# Minibinder design against a bacterial pyridoxamine 5'-phosphate oxidase family protein

Target sequence: MLEPKLIEILTTPPDAAVAIATQGRGGAHLVNSWNSYIEVYEGDKLLVPVGRMEQTEKNLREDPRILVTICHRDVEGWHYKGTGFLIRGEGVFVKEGPPYEIIKGRFPWARAALVIKVGEVEQTL

Starting binder sequence: SEEERERARNAEELQDAIDILANLAGWFSKDFGLEVARDHVSHISKRASPDDTEMQSKLSRAKALIAQHEAVVAGPQIDEAELKRLARQAKSI

Predicted starting complex, target first:
């Protein structure tokens, strides 16, 4: 199950950028999203709406490993205001089924849902 | 046409399942990968025409390979060499 502090980051305004990294043949590829776009699914998955992310999709077809980082200035960390997380998991794009329907319902522009099965979560601040 | 678009959609989703099976040895959460592959096959099964004998044959082979992968993953120690053998079979679908 996801840590309460991570859930707090995902649900606390204002928007904070999320970085999503995948492994490609030419090296790492990064894209961004926003904390407010992310849905927690089944307690151990994150759903991200997909606009383009074409290289991300290609990378995940060959290597499902995914890294996600997020920091939020207004969520309390270990020692002061501001905290962050590194999330390691495995990602897939889905274009049908319940996670897709959840994402499409909130984001009509989405062509897919990125489903991230969370493996490890590390608070970094 | 609509029929051509649906065939393309089915072929693409089948390739998604094949890609998972072909790389399953490298997945940390192999059960998650198999769940997604099974979902892909299920979605195609609901859409594909029973008269599309090529797709129906591929679905049957994919289902059999998913079951074989599940049996290997369920074992007390995952046989990585067997997963690589099954990956080669997935690529041939």
């Amino acid at each position: 199950m996801l840590e309460p502090k991570l859930i707090e980051i995902l649900t606390t305004p204002p928007d904070a950028a999320v970085a999503i990294a995948t492994q490609g043949r030419g090296g790492a590829h990064l894209v961004n999203s926003w904390n407010s776009y992310i849905e927690v699914y089944e307690g151990d998955k994150l759903l991200v709406p997909v606009g383009r992310m074409e290289q991300t999709e290609k990378n995940l077809r060959e290597d499902p490993r995914i890294l996600v980082t997020i920091c939020h200035r207004d969520v309390e960390g270990w020692h002061y205001k501001g905290t962050g997380f590194l999330i390691r998991g495995e990602g897939v794009f889905v274009k049908e089924g319940p996670p897709y329907e959840i994402i499409k319902g909130r984001f009509p522009w989405a062509r897919a849902a990125l489903v991230i099965k969370v493996g490890e979560v590390e608070q970094t601040l | 046409s609509e029929e051509e678009r649906e065939r393309a959609r089915n072929a693409e989703e089948l390739q998604d399942a094949i890609d998972i099976l072909a790389n399953l040895a490298g997945w940390f959460s192999k059960d998650f990968g198999l769940e997604v592959a099974r979902d892909h096959v299920s979605h195609i099964s609901k859409r594909a025409s029973p008269d599309d004998t090529e797709m129906q044959s591929k679905l049957s082979r994919a289902k059999a390979l998913i079951a074989q992968h599940e049996a290997v993953v369920a074992g007390p120690q995952i046989d990585e060499a067997e997963l690589k053998r099954l990956a080669r079979q997935a690529k041939s679908i």

The structures here are computed, and every effect on binding is a prediction drawn from them, not a measurement.

## 1. H43D

His43, in the binder's second helix, rests against the target's Glu96. With aspartate in its place, predicted binding is far weaker than for the starting design, which is kept.

The mutant has no reliably modeled position on the target. Losing the histidine ring probably removes useful packing, and a negative charge beside the target's glutamate may add to the cost.

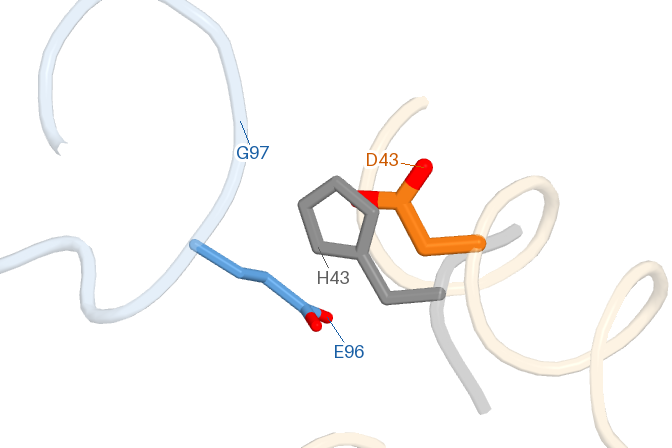
H43D near the target's Glu96 and Gly97, with the old side chain in gray, the new one in orange and target residues in blue. Only one of the repeated predictions is pictured each time, with dashes for its possible hydrogen bonds; the text goes by what most predictions agree on, which may be fewer bonds.

## 2. N23F

In the binder's first helix, Asn23 forms a hydrogen bond with the backbone of the target's Arg61. Changing it to phenylalanine weakens predicted binding, and the starting design remains the best so far.

Phe23 finds no lasting contact with the target. Its ring cannot replace the amide's hydrogen bond, so the mutation likely gives up a polar anchor for nothing in return.

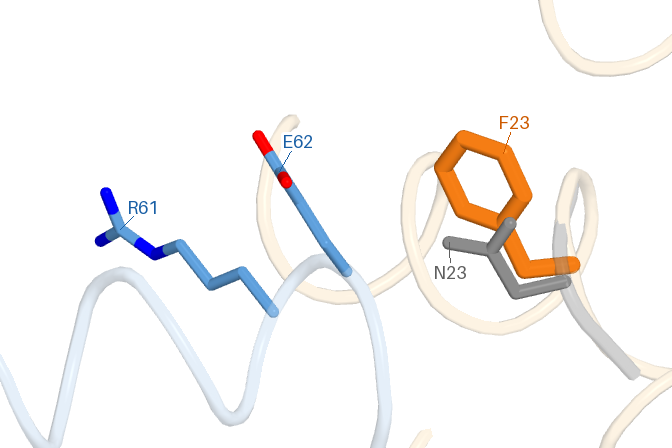
N23F with the target's Arg61 and Glu62.

## 3. S29D

Ser29 lies in the loop between the binder's first two helices, where it makes a backbone hydrogen bond to the target's Glu90. Predicted binding is stronger with aspartate here, and this mutant becomes the best design so far.

Asp29 keeps the backbone bond and adds a salt bridge to the target's Lys117. The new charge pair probably explains the gain, which comes even though the binder's Phe32 stops packing on the target's Val92.

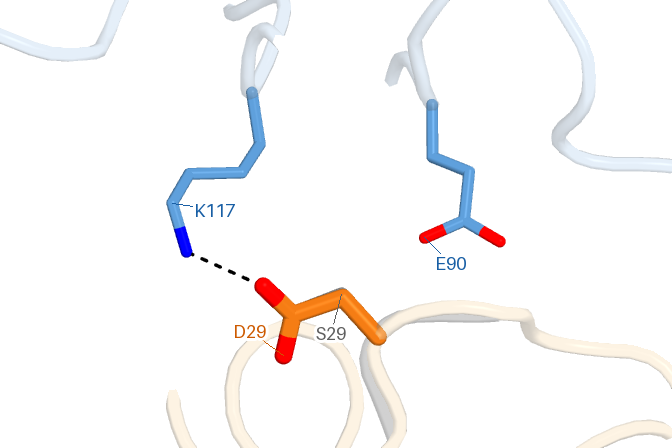
S29D with the target's Glu90 and Lys117.

## 4. I20V

The binder's Ile20, in the first helix, has no consistent contact with the target. Shortening it to valine gives weaker predicted binding than the best design so far, so isoleucine stays.

Val20 does not engage the target either, but other contacts shift: the binder's Trp27 leaves the target's Val92, and the binder's Phe32 settles against the target's Glu90. The larger side chain may help hold the binder's loop in position.

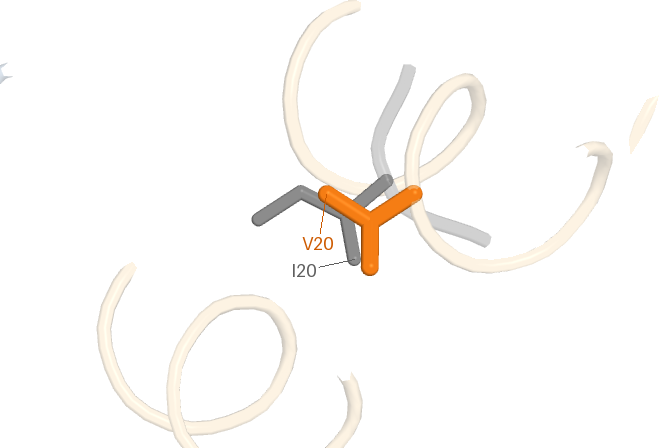
I20V, with no target residue close enough to be drawn.

## 5. H40Q

His40, in the binder's second helix, only grazes the target's Phe93. The glutamine mutant is predicted to bind more weakly and is set aside.

Gln40 makes the same marginal contact. Elsewhere, the binder's Glu12 loses its salt bridge to the target's Lys95, and the binder's Phe32 replaces Trp27 against the target's Val92. The cost may come from this rearrangement, since little changes locally.

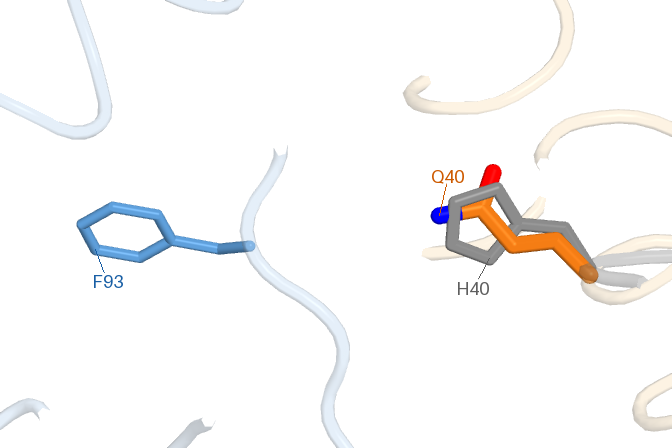
H40Q beside the target's Phe93.

## 6. F32M

Phe32, in the binder's second helix, packs against Lys45, Val115 and Lys117 on the target's strands. Methionine here makes predicted binding far weaker, and the mutation is dropped.

The modeled complex no longer has a dependable arrangement. Methionine is hydrophobic but flexible, which suggests that the valine and the lysines' carbon chains need the flat, rigid face of a phenyl ring.

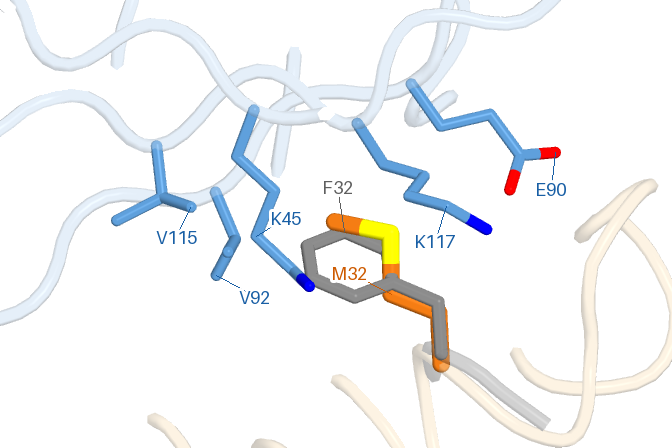
F32M among the target's Lys45, Glu90, Val92, Val115 and Lys117.

## 7. D19Y

In the best design so far, Asp19 of the first helix forms a salt bridge with the target's Arg61. Predicted binding is essentially unchanged when it becomes tyrosine, and aspartate is retained.

Tyr19 packs against the same arginine. Aromatic rings often lie favorably along arginine side chains, so this contact may roughly repay the lost charge pair.

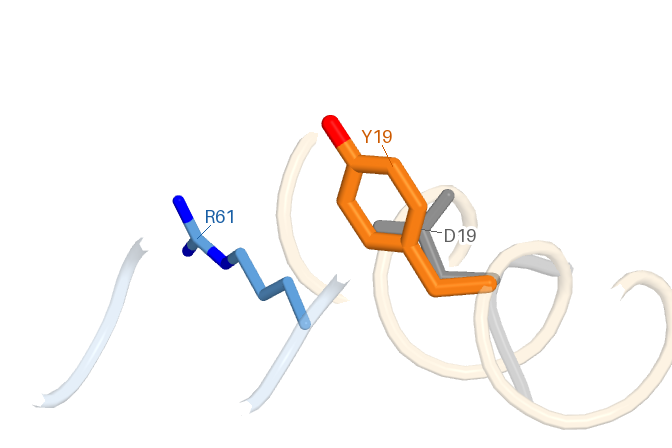
D19Y next to the target's Arg61.

## 8. F32A

This mutation cuts the binder's Phe32, which lies on the target's Lys45, Val115 and Lys117, back to alanine. The result is far weaker predicted binding, and phenylalanine stays.

The mutant cannot be placed on the target with confidence. A methyl group probably leaves most of this patch uncovered, removing packing that holds the binder in place.

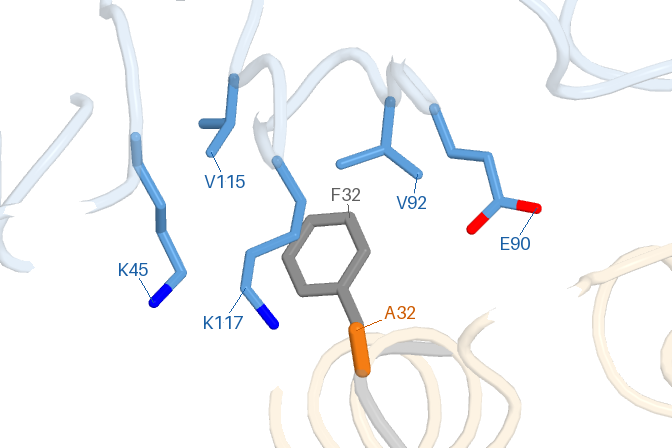
F32A, laid onto the earlier design's pose, with the target's Lys45, Glu90, Val92, Val115 and Lys117.

## 9. Q15W

Gln15 sits in the binder's first helix without any steady hold on the target. Tryptophan at this position leads to weaker predicted binding and is not carried forward.

Trp15 does pack on the target's Arg61, and the binder's Phe32 picks up the target's Glu90. However, the binder's Asn23 loses its hydrogen bond to the Arg61 backbone. As with N23F, that loss accompanies a poorer result, and here it may outweigh the added packing.

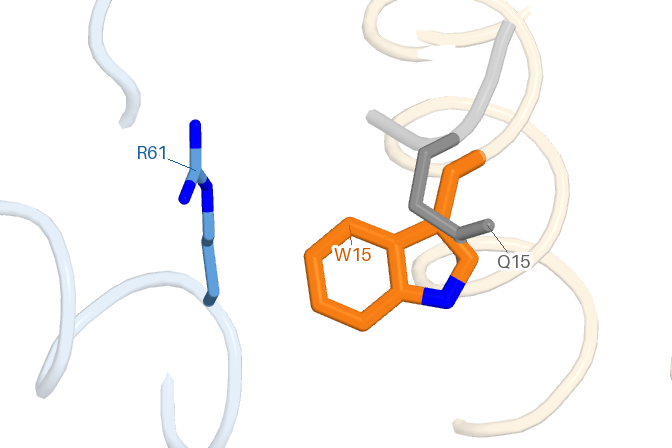
Q15W near the target's Arg61.

## 10. D29Y

The binder's Asp29 has a backbone hydrogen bond to the target's Glu90 and a salt bridge to its Lys117. Substituting tyrosine weakens predicted binding, so the best design so far keeps aspartate.

Tyr29 preserves the backbone bond and spreads over the target's Glu90, Lys117 and Gly119, but the salt bridge is gone. Since aspartate outperforms both serine and tyrosine, charge appears to matter more here than covered surface.

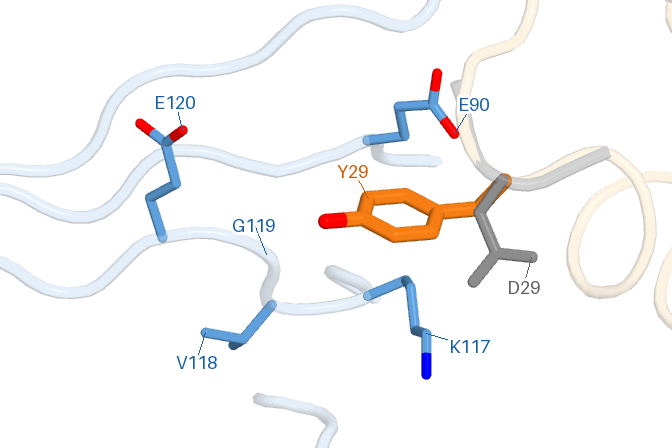
D29Y with the target's Glu90, Lys117, Val118, Gly119 and Glu120.

## 11. H43L

Leucine replaces the binder's His43, which packs on the target's Glu96. Predicted binding becomes far weaker, and the mutant is discarded.

Leu43 still packs on that glutamate, so the contacts alone do not explain the drop. With both a neutral and an acidic replacement faring badly, the site probably depends on histidine's particular combination of a flat shape and polar nitrogens.

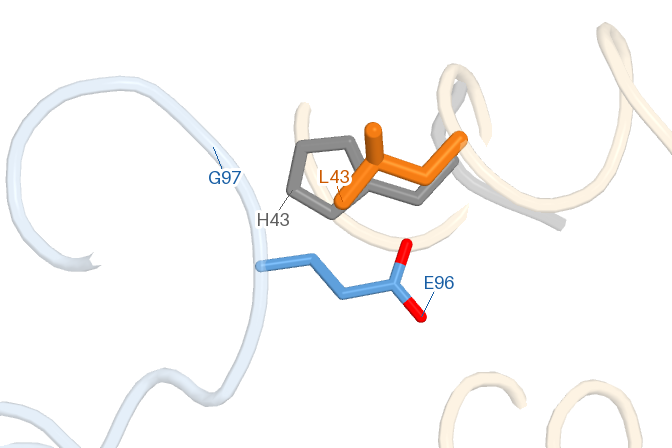
H43L near the target's Glu96 and Gly97.

## 12. F32Y

This mutation adds a hydroxyl to the binder's Phe32, the ring resting on the target's Lys45, Val115 and Lys117. The mutant is predicted to bind far more weakly, leaving the best design so far as it is.

Tyr32 stays on both lysines but loses the valine, and new packing between the binder's Asn23 and the target's Glu62 does not compensate. The site seems to fit phenylalanine closely, with little tolerance for a polar tip.

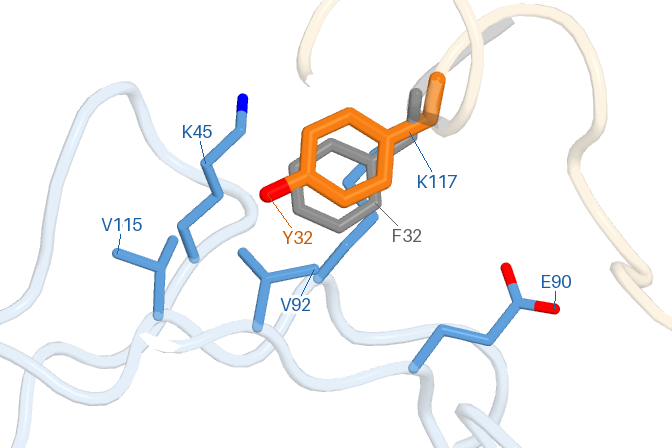
F32Y among the target's Lys45, Glu90, Val92, Val115 and Lys117.

## 13. F32R

Arginine takes the place of the binder's Phe32 and its packing on the target's Lys45, Val115 and Lys117. Far weaker predicted binding follows, and the mutation is rejected.

No trustworthy binding arrangement emerges. A positive charge beside the lysines is likely unfavorable, but the uncharged replacements also do badly, so the missing phenyl ring is probably the shared cause.

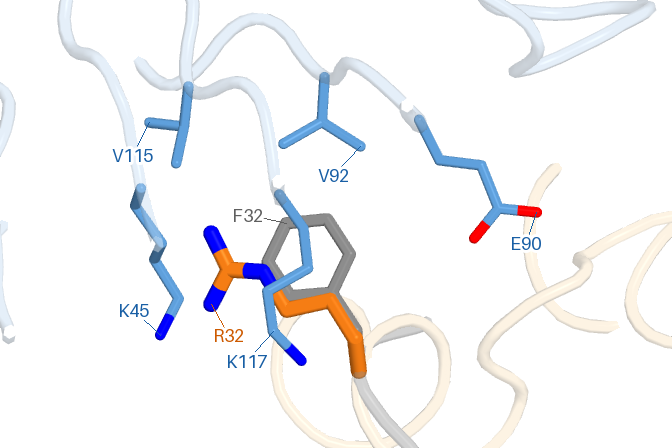
F32R, laid onto the earlier design's pose, with the target's Lys45, Glu90, Val92, Val115 and Lys117.

## 14. F28E

Phe28, in the binder's loop, meets the target through a backbone hydrogen bond to Glu90. Glutamate here strengthens predicted binding, and the best design so far now carries S29D and F28E.

Glu28 makes the same backbone bond, with no new contact to account for the gain. It may help to replace a hydrophobic ring that does no packing on the target with a negative charge near the target's basic residues.

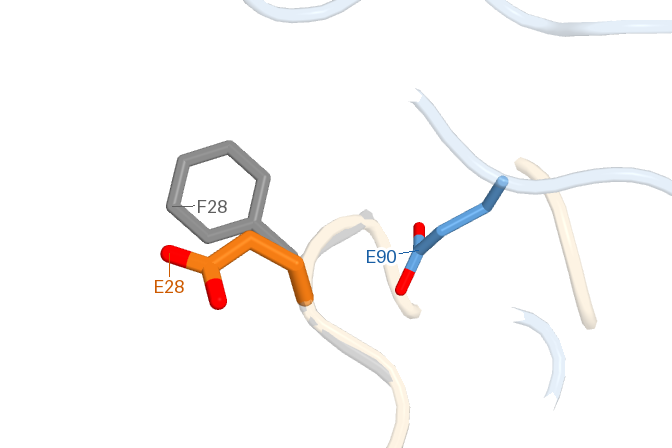
F28E beside the target's Glu90.

## 15. W27F

The binder's loop residue Trp27 packs on the target's Pro64, Glu90 and Val92. With phenylalanine, predicted binding stays about level, and tryptophan is kept.

Phe27 holds on to the proline and valine but not the glutamate, while the binder's Phe32 regains the target's Val92. The smaller ring seems sufficient to cover the hydrophobic part of this patch.

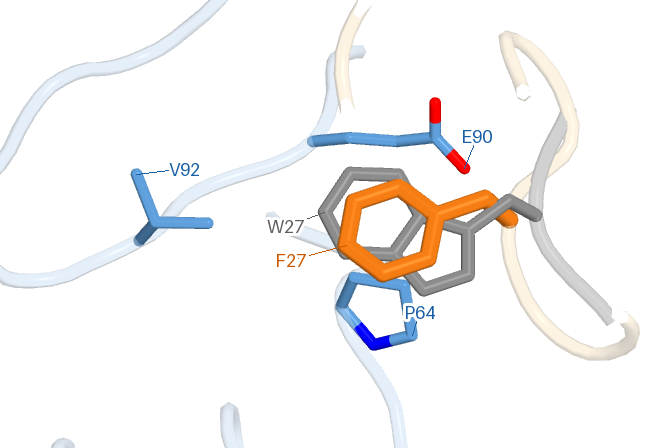
W27F with the target's Pro64, Glu90 and Val92.

## 16. G26K

Gly26, at the end of the binder's first helix, makes only glancing contact with the target's Glu90. The lysine mutant shows stronger predicted binding and takes over as the best design so far.

Lys26 hydrogen-bonds to the backbone of the target's Glu62. The binder's Asp19 and Asn23 also gain packing on the target's Arg61 and Glu62, respectively. The long side chain probably ties the end of the helix to the target and seats its neighbors more closely.

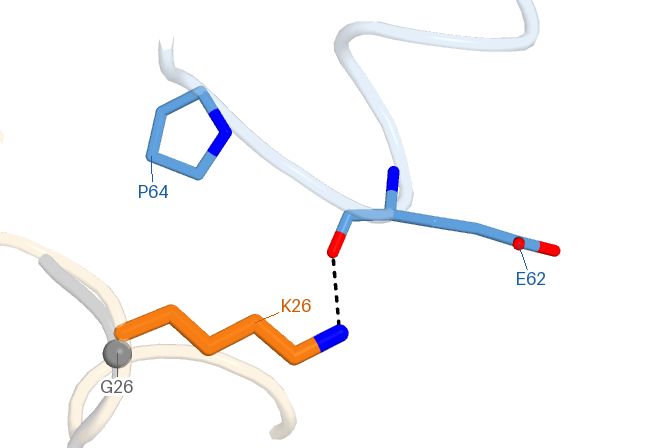
G26K with the target's Glu62 and Pro64.

## 17. I20V

Valine again replaces the binder's Ile20, now alongside Lys26, Glu28 and Asp29. The isoleucine still has no regular contact with the target. Predicted binding is weaker, and the mutation is not adopted.

Val20 likewise stays off the target, and the binder's Trp27 once more loses the target's Val92. The repeat supports the idea that isoleucine helps shape the binding surface from within the binder.

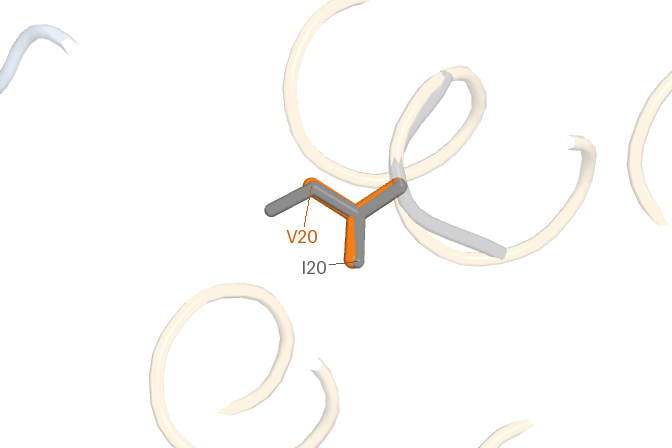
I20V, with no target residue near enough to show.

## 18. S60A

Ser60 is in the binder's third helix and makes no stable contact with the target. Alanine makes no appreciable difference to predicted binding, so serine remains.

Ala60 does not engage the target either. A small swap away from the interface probably has little to act on.

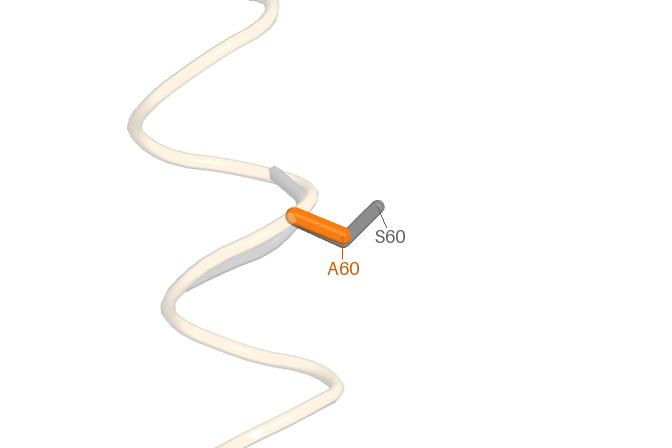
S60A, with no target residue within drawing range.

## 19. E13L

Glu13, in the binder's first helix, sits close to the like charge of the target's Glu96. Mutating it to leucine yields weaker predicted binding, and glutamate is kept.

Leu13 packs on the target's Glu96, and the binder's His40 gains contacts with the target's Val94 and Glu96. However, the binder's Arg9 and Arg47 lose their salt bridges to that glutamate, and its Trp27 slips off the target's Val92. Glu13 may help position the arginines, making its apparent repulsion worth tolerating.

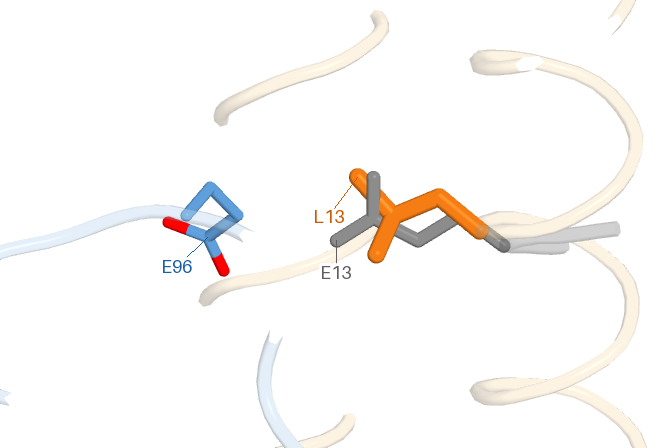
E13L next to the target's Glu96.

## The resulting design

The best design overall carries G26K, F28E and S29D. Its interface is modeled with confidence, and its predicted binding is far stronger than that of the starting design.

Final binder sequence: SEEERERARNAEELQDAIDILANLAKWEDKDFGLEVARDHVSHISKRASPDDTEMQSKLSRAKALIAQHEAVVAGPQIDEAELKRLARQAKSI

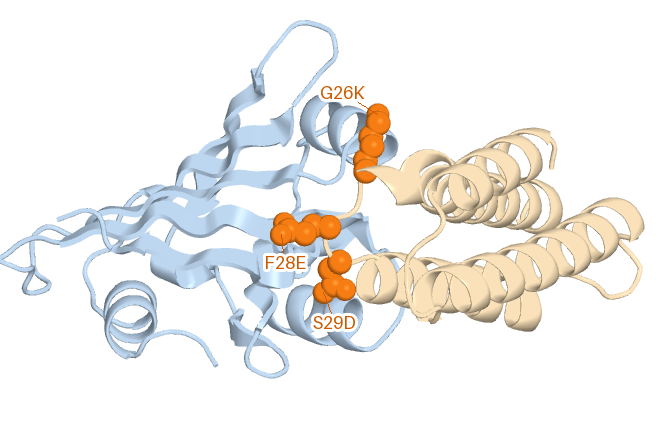
The whole final complex, with the target in pale blue, the binder in pale orange and side chains that differ from the start as orange spheres.

## What this target wants from a binder

Along the target's strands, the predictions favor an acidic binder loop with backbone hydrogen bonds to the target's Glu90. The binder's Asp29 pairs with the target's Lys117, and in the final model the binder's Glu28 also pairs with the target's Arg88. Binder position 27 suits an aromatic ring, tryptophan or phenylalanine, over the target's Pro64 and Val92. Position 32 is much stricter, favoring phenylalanine against the target's Lys45 and Lys117 over every replacement tried.

At the target's Arg61 and Glu62, the predictions favor polar side chains that reach the backbone, namely the binder's Asn23 and Lys26. The binder's Glu12, Asp16 and Asp19 form salt bridges with the same arginine, though tyrosine does about as well at position 19. At the target's Glu96, the favored arrangement is the binder's His43 together with salt bridges from its Arg9 and Arg47.

The predictions argue most strongly against replacing the binder's Phe32 or His43. They also disfavor changing its Ile20 or His40 as tried here, although neither has much direct contact, and adding hydrophobic packing at the expense of a salt bridge or hydrogen bond at binder positions 13, 15 and 29.